The starting design is a 93-residue minibinder against Rpo11, a subunit of archaeal DNA-directed RNA polymerase.

Starting design: ESRLYGAAAFLILRRTPDGDDDGPRYTVLAIDVDEDGKLRVSAMRNLSAREARRIVRRLLRRARRLGPEERERAAAAFAAKIERLRRLLDESS

Target: MSELKVEKKDKNHVEITFVGEDIAFVHAIRDIVSEEEEVEFAAVKQEHIEIGDPILIVKTKKGDPVAIVSKAAGKLSKQAADLAKSL

Predicted complex (target, then binder):
Amino acid sequence: MSELKVEKKDKNHVEITFVGEDIAFVHAIRDIVSEEEEVEFAAVKQEHIEIGDPILIVKTKKGDPVAIVSKAAGKLSKQAADLAKSL
Amino acid sequence: ESRLYGAAAFLILRRTPDGDDDGPRYTVLAIDVDEDGKLRVSAMRNLSAREARRIVRRLLRRARRLGPEERERAAAAFAAKIERLRRLLDESS
């Protein structure tokens, strides 16, 4: 498991660097995060394709953006478990 | 190249918000567990709906050939990866 670098810009704005993670995985998290009504926007940034780690940017209207990201990750895990059971 | 273990697939539907003639784009995550029990997660991005359906169908057929124990093991390994991520996020709060 790679590491995270969490930069809390203010109470409603976080930038999370997913060190060594595939950008598509980070996009999956962003997609789920952006569905929450408390989220103003969510975006994925990567400055250098071969060098830079993907950065998830989340701004909320209300609520802790880190907690929302954590919740979104849990939804991914539930989807995987549900798929495994349905086969 | 031989794949002996199943994969879990995630279909993430993205709506195209404004008049995009290409339609929504999809990402499919494939979760594999190799013979050493090590988790591999891979992603296929920028898929059309047709491409995503084809890939998901193939992953599901492969997963069905394996058996419930292999599928549950892959899901459990992915759940462990997610739990570690959530713990790191909580520690940074």

The binder's second helix makes most of the contacts. Its Phe78, Ile82 and Leu85 gather around target Phe25, its Leu88 and Leu89 cover target Leu4, and its Lys81 pairs with target Glu21. From the binder's strands, Leu29 and Ala43 rest on target Ala28 and Ala24. All structures and outcomes here reflect a computed view of the interface, not laboratory measurements.

Round 1 changes Ala9 to Val and Ile82 to Val. Ala9 grazes target Leu83 from the first strand, while Ile82 lies against target Phe25, Ala73 and Ser77. The pair ranks higher and becomes the working design. Val9 packs against Leu83, and Val82 keeps all three partners. Fuller hydrophobic contact at position 9 may be the reason, but neither substitution is tested alone.

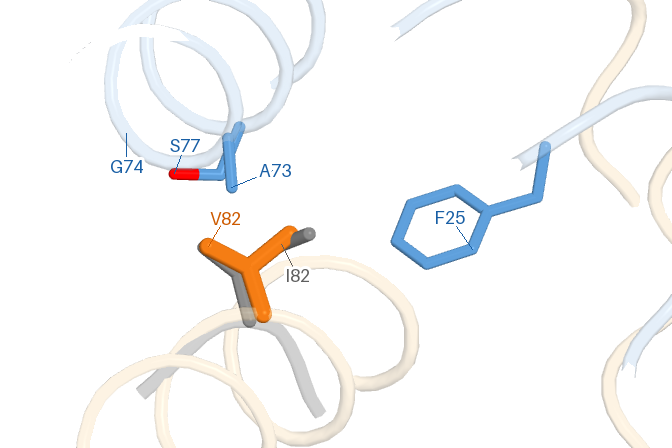
Ile82 to Val beside target Phe25, Ala73 and Ser77, with the old side chain gray, the new one orange and target residues blue. Each close-up shows one of several predicted models, with close polar atoms joined by dashes; the description keeps to bonds found in a majority of the models.

Round 2 changes Ser42 to Asp in the third strand, where serine just reaches target Ala24. The calculation strongly disfavors it. Aspartate makes the same faint contact, and binder Thr16 loses its backbone hydrogen bond to target Glu35. The local contacts do not explain so large a drop.

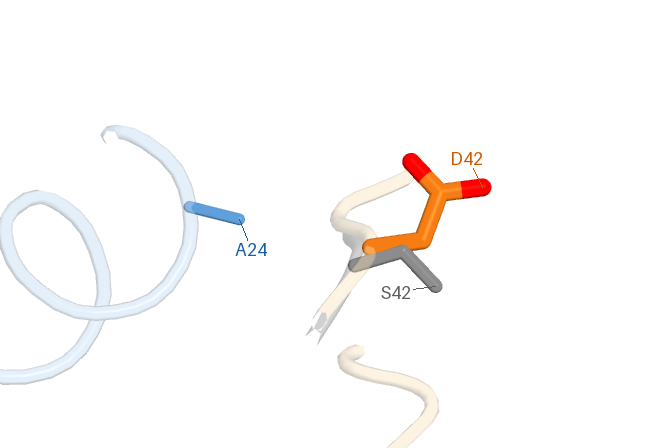
Ser42 to Asp near target Ala24.

Round 3 combines Arg15 to Glu with Phe78 to Leu. Arg15, on the first strand, sits near the like-charged target Arg30, and Phe78 contacts target Phe25, Leu76 and Ala80. The result is predicted to bind worse. Glu15 finds no stable partner, and Leu78 trades Ala80 for target Ser77. Losing the aromatic ring may outweigh any relief of repulsion, though either substitution could be responsible.

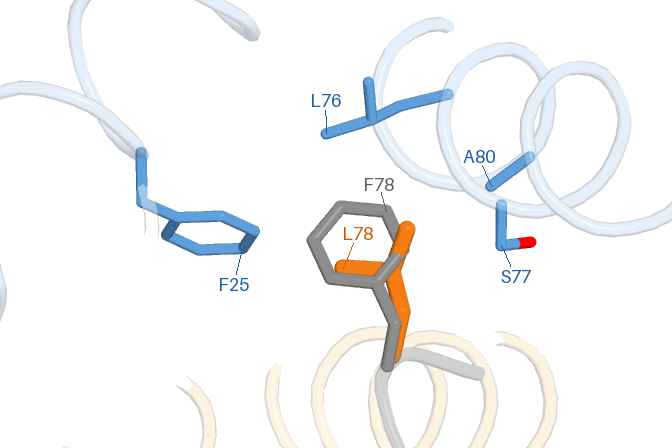
Phe78 to Leu among target Phe25, Leu76, Ser77 and Ala80.

Round 4 makes Ile31 to Val in the second strand and Arg71 to Lys in the second helix. Ile31 has no lasting target contact, and Arg71 brushes target Leu87. This variant ranks lower. Lys71 settles against Leu87 and Val31 stays clear of the target, while binder Leu11 loses target Ala80. That loss might matter, but cannot be assigned to either change.

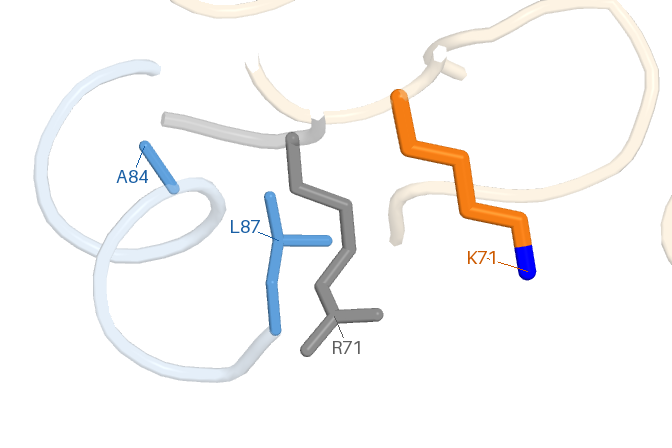
Arg71 to Lys beside target Ala84 and Leu87.

In round 5 the substitution is Leu29 to Glu, at a second-strand position covering target Ala24 and Ala28. It is expected to hurt badly. Glutamate keeps Ala28 but approaches target Asp31, and the binder shifts its placement. Putting a negative charge on a nonpolar patch beside another acid is the likely cost.

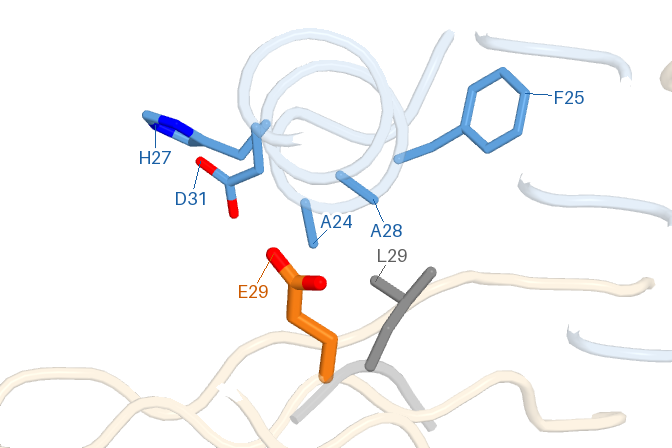
Leu29 to Glu with target Ala24, Ala28 and Asp31.

Round 6 changes Ala63 to Leu in the first helix, where alanine makes no consistent target contact. The design ranks lower. Leucine reaches target Leu83 and Leu87, but binder Thr16 loses its hydrogen bonds to target Glu35. Added bulk here may disturb the fit elsewhere.

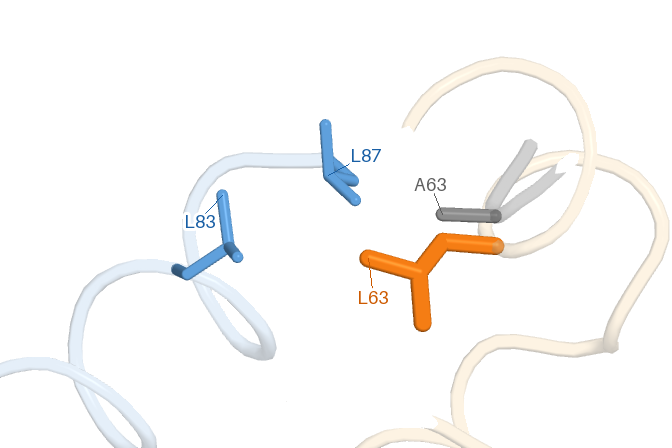
Ala63 to Leu near target Leu83 and Leu87.

Round 7 pairs Lys81 to Met with Ser93 to Trp. Lys81 forms a salt bridge with target Glu21, and the terminal Ser93 skims target Lys8 and Val66. The pair is heavily disfavored by the calculation. The binder can no longer be placed reliably, so the new contacts are unknown. Either the removed charge or the bulky new terminus could be the cause.

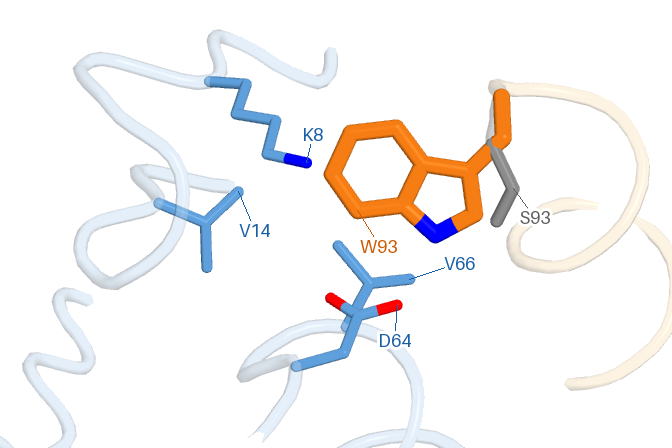
Ser93 to Trp with target Lys8, Val14, Asp64 and Val66.

Round 8 changes Leu11 to Val, where the first strand meets target Gln79 and Ala80. It is predicted to bind worse. Valine keeps both partners and adds target Leu76, so the contacts offer no clear explanation.

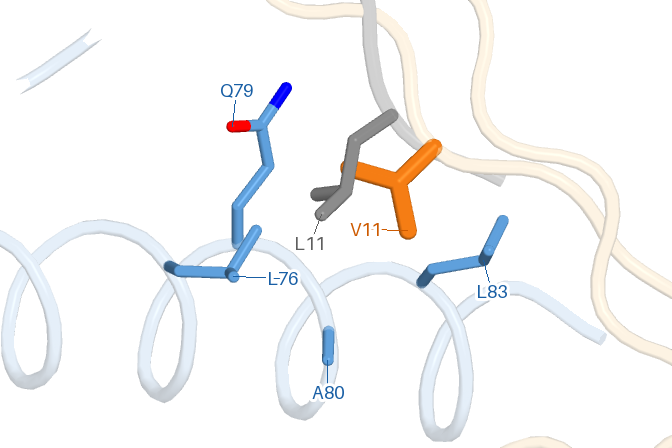
Leu11 to Val beside target Leu76, Gln79 and Ala80.

Round 9 tries Val41 to Thr in the third strand. Valine lies against target Asp22, Ala24 and Phe25, with a backbone hydrogen bond to Asp22. The substitution is expected to hurt. Threonine retains these contacts, although binder Thr16 lets go of target Glu35. The two side chains are similar in shape, which suggests that a hydroxyl suits this largely nonpolar spot less well than a methyl.

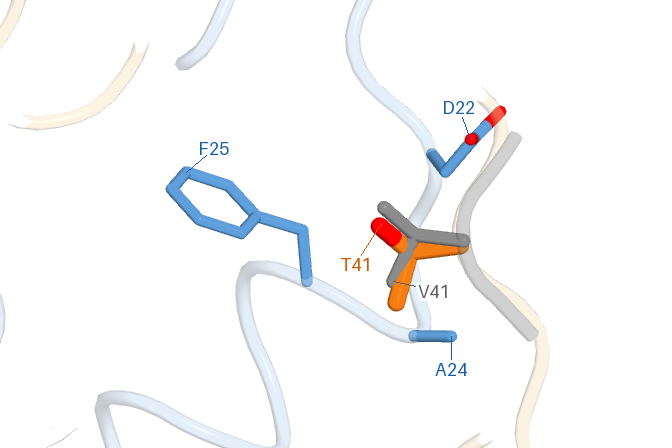
Val41 to Thr against target Asp22, Ala24 and Phe25.

Round 10 changes Thr16 to Ser, in a loop that hydrogen-bonds to target Glu35 through both backbone and side chain. The calculation favors it, and Ser16 joins the working design. The same bonds persist, so the contacts do not explain the gain; the unbranched side chain may simply fit more easily.

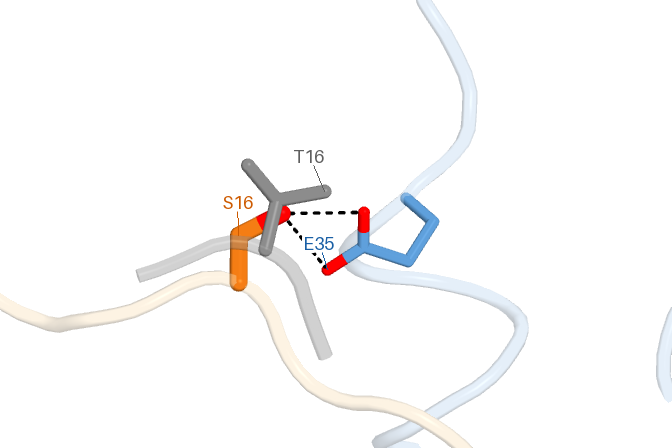
Thr16 to Ser beside target Glu35.

Round 11 makes Ala75 to Leu, where the second helix lightly meets target Ala80, Ala81 and Ala84. It ranks below the working design. Leucine engages target Leu83, Ala84 and Leu87, but binder Val9 loses target Ala84, and binder Leu11 loses target Leu76 and Gln79. The helix seems to gain contact at the first strand's expense.

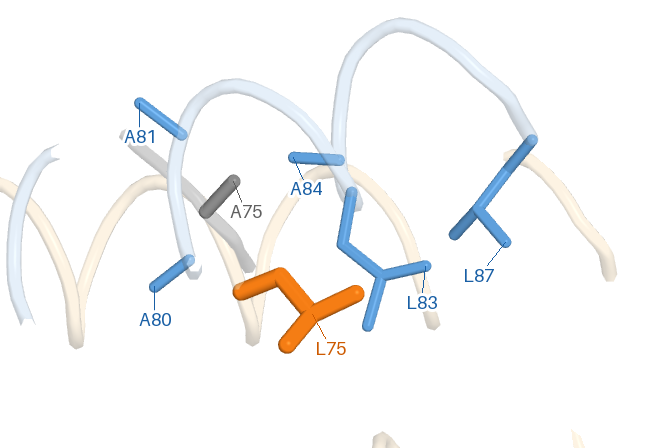
Ala75 to Leu among target Ala80, Leu83, Ala84 and Leu87.

Round 12 combines Ser2 to Asn with Ile12 to Leu. Binder Ser2 has no regular partner on the target, and Ile12 grazes target Gln79 from the first strand. The ranking is essentially unchanged, and neither is kept. Asn2 and Leu12 remain just as peripheral, which probably accounts for the tie.

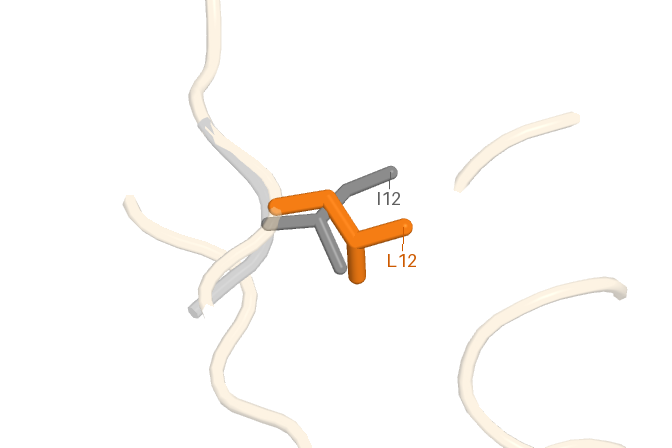
Ile12 to Leu, with no target residue near enough to draw.

Round 13 changes Ala79 to Ile, at a second-helix position in slight contact with target Ser77. The design is predicted to bind much worse. Isoleucine presses on target Ala80 and Ala81, while binder Val9 and Arg71 lose their packing against target Ala84 and binder Leu60 loses target Leu87. The larger side chain probably acts as a wedge.

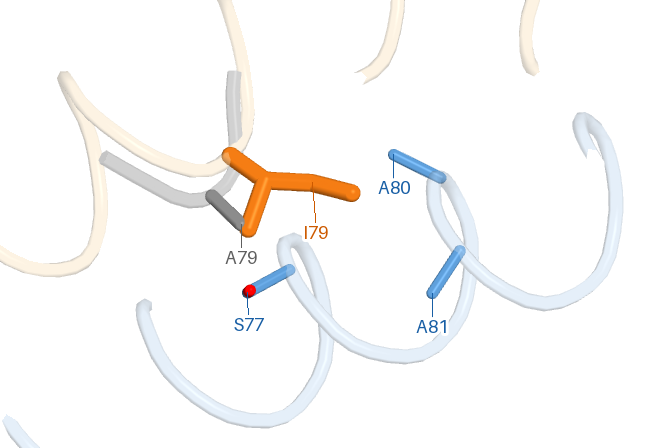
Ala79 to Ile facing target Ser77, Ala80 and Ala81.

Round 14 tries Thr27 to Arg, where the second strand hydrogen-bonds to target Asp31. It ranks far lower. Arginine forms a salt bridge with Asp31 and touches target His27, but also nears the positive target Arg30, and binder residues 9 to 11 each lose a contact. Repulsion and crowding plausibly outweigh the new charge pair.

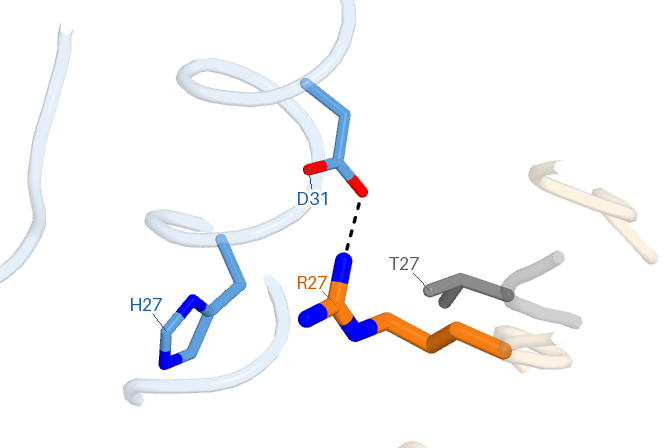
Thr27 to Arg beside target His27 and Asp31.

Round 15 joins Thr27 to Ser with Ala79 to Ile, replacing the residues that bond to target Asp31 and brush target Ser77, respectively. Together they are expected to hurt greatly. Ser27 loses the hydrogen bond, Ile79 meets target Ala81, and binder Val9 and Leu11 shed contacts. Ile79 alone causes a large drop, so the serine's share is unclear.

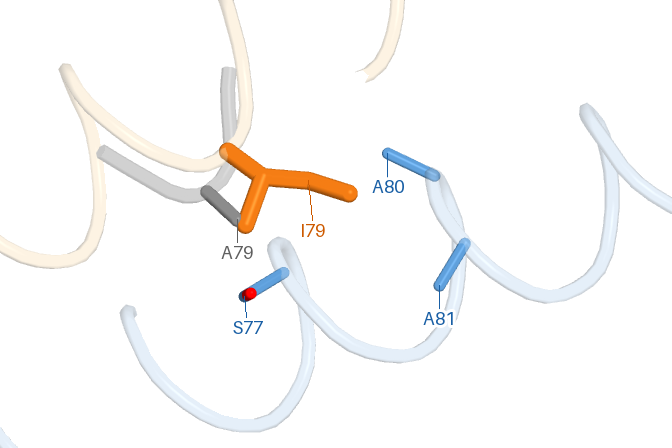
Ala79 to Ile with target Ser77, Ala80 and Ala81.

Round 16 changes Val41 to Met. In the working design, this valine rests on target Ala24 and Phe25. The variant is predicted to bind better and is carried forward. Met41 packs against Phe25, and binder Arg15 gains a salt bridge to target Asp31, though binder Leu29 and Phe78 each lose a contact. Taken with the threonine result, this suggests a preference for a nonpolar side chain, with methionine's flexibility perhaps easing the fit.

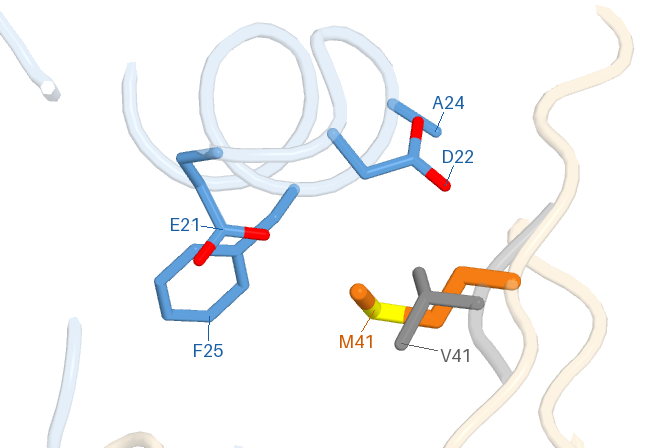
Val41 to Met near target Glu21, Asp22, Ala24 and Phe25.

Round 17 combines Ala75 to Leu with Ala79 to Ile. Ala75 now sits against target Ala80, and Ala79 just reaches target Ser77. The calculation disfavors the pair. Leu75 covers target Ala80, Leu83 and Ala84, and Ile79 meets target Ala80 and Ala81, but binder Val9, Phe10 and Leu11 all lose contacts. Bulk on this helix face again appears to displace the first strand.

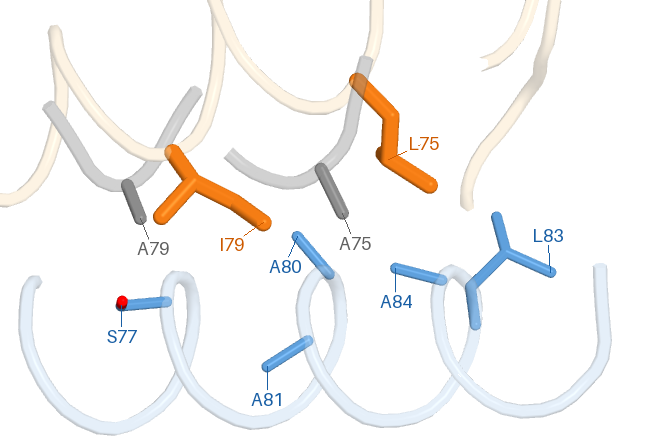
Ala75 to Leu and Ala79 to Ile opposite target Ser77, Ala80, Ala81, Leu83 and Ala84.

The best design is the one from round 16, carrying Ala9 to Val, Thr16 to Ser, Val41 to Met and Ile82 to Val. It ranks far higher than the start, and its interface is predicted with confidence.

Final design: ESRLYGAAVFLILRRSPDGDDDGPRYTVLAIDVDEDGKLRMSAMRNLSAREARRIVRRLLRRARRLGPEERERAAAAFAAKVERLRRLLDESS

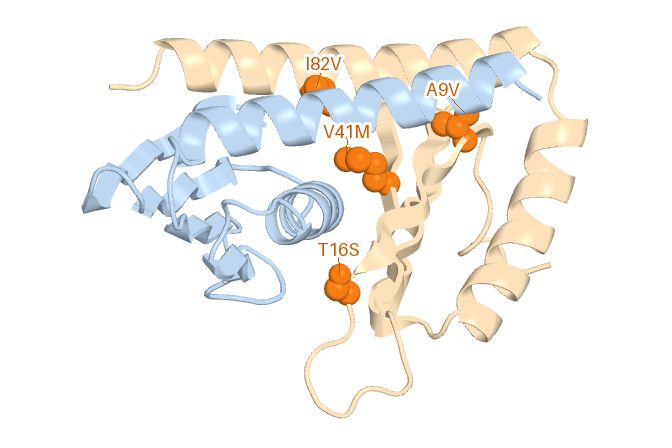
The final complex, with the target pale blue, the binder pale orange and side chains that differ from the start as orange spheres.

Against Rpo11, the predictions favor a broad hydrophobic surface shared between helix and strands. Binder Met41, Phe78, Val82 and Leu85 surround target Phe25, and binder Leu88 and Leu89 cover target Leu4. Binder Val9, Phe10, Leu11 and Leu13 line the target helix from Leu76 to Ala84, with leucine preferred over valine at position 11. Polar contacts complete the interface: binder Ser16 with target Glu35, binder Thr27 and Arg15 with target Asp31, and binder Lys81 with target Glu21. Binder Arg71, Arg84 and Arg86 hydrogen-bond to the target's backbone.

The predictions also favor nonpolar side chains at binder positions 29 and 41, a small hydroxyl-bearing one at 16, threonine at 27, and alanine at 63, 75 and 79. They disfavor acids at 29 and 42, arginine at 27, and bulky replacements for those alanines, which gain local contact while losing it elsewhere.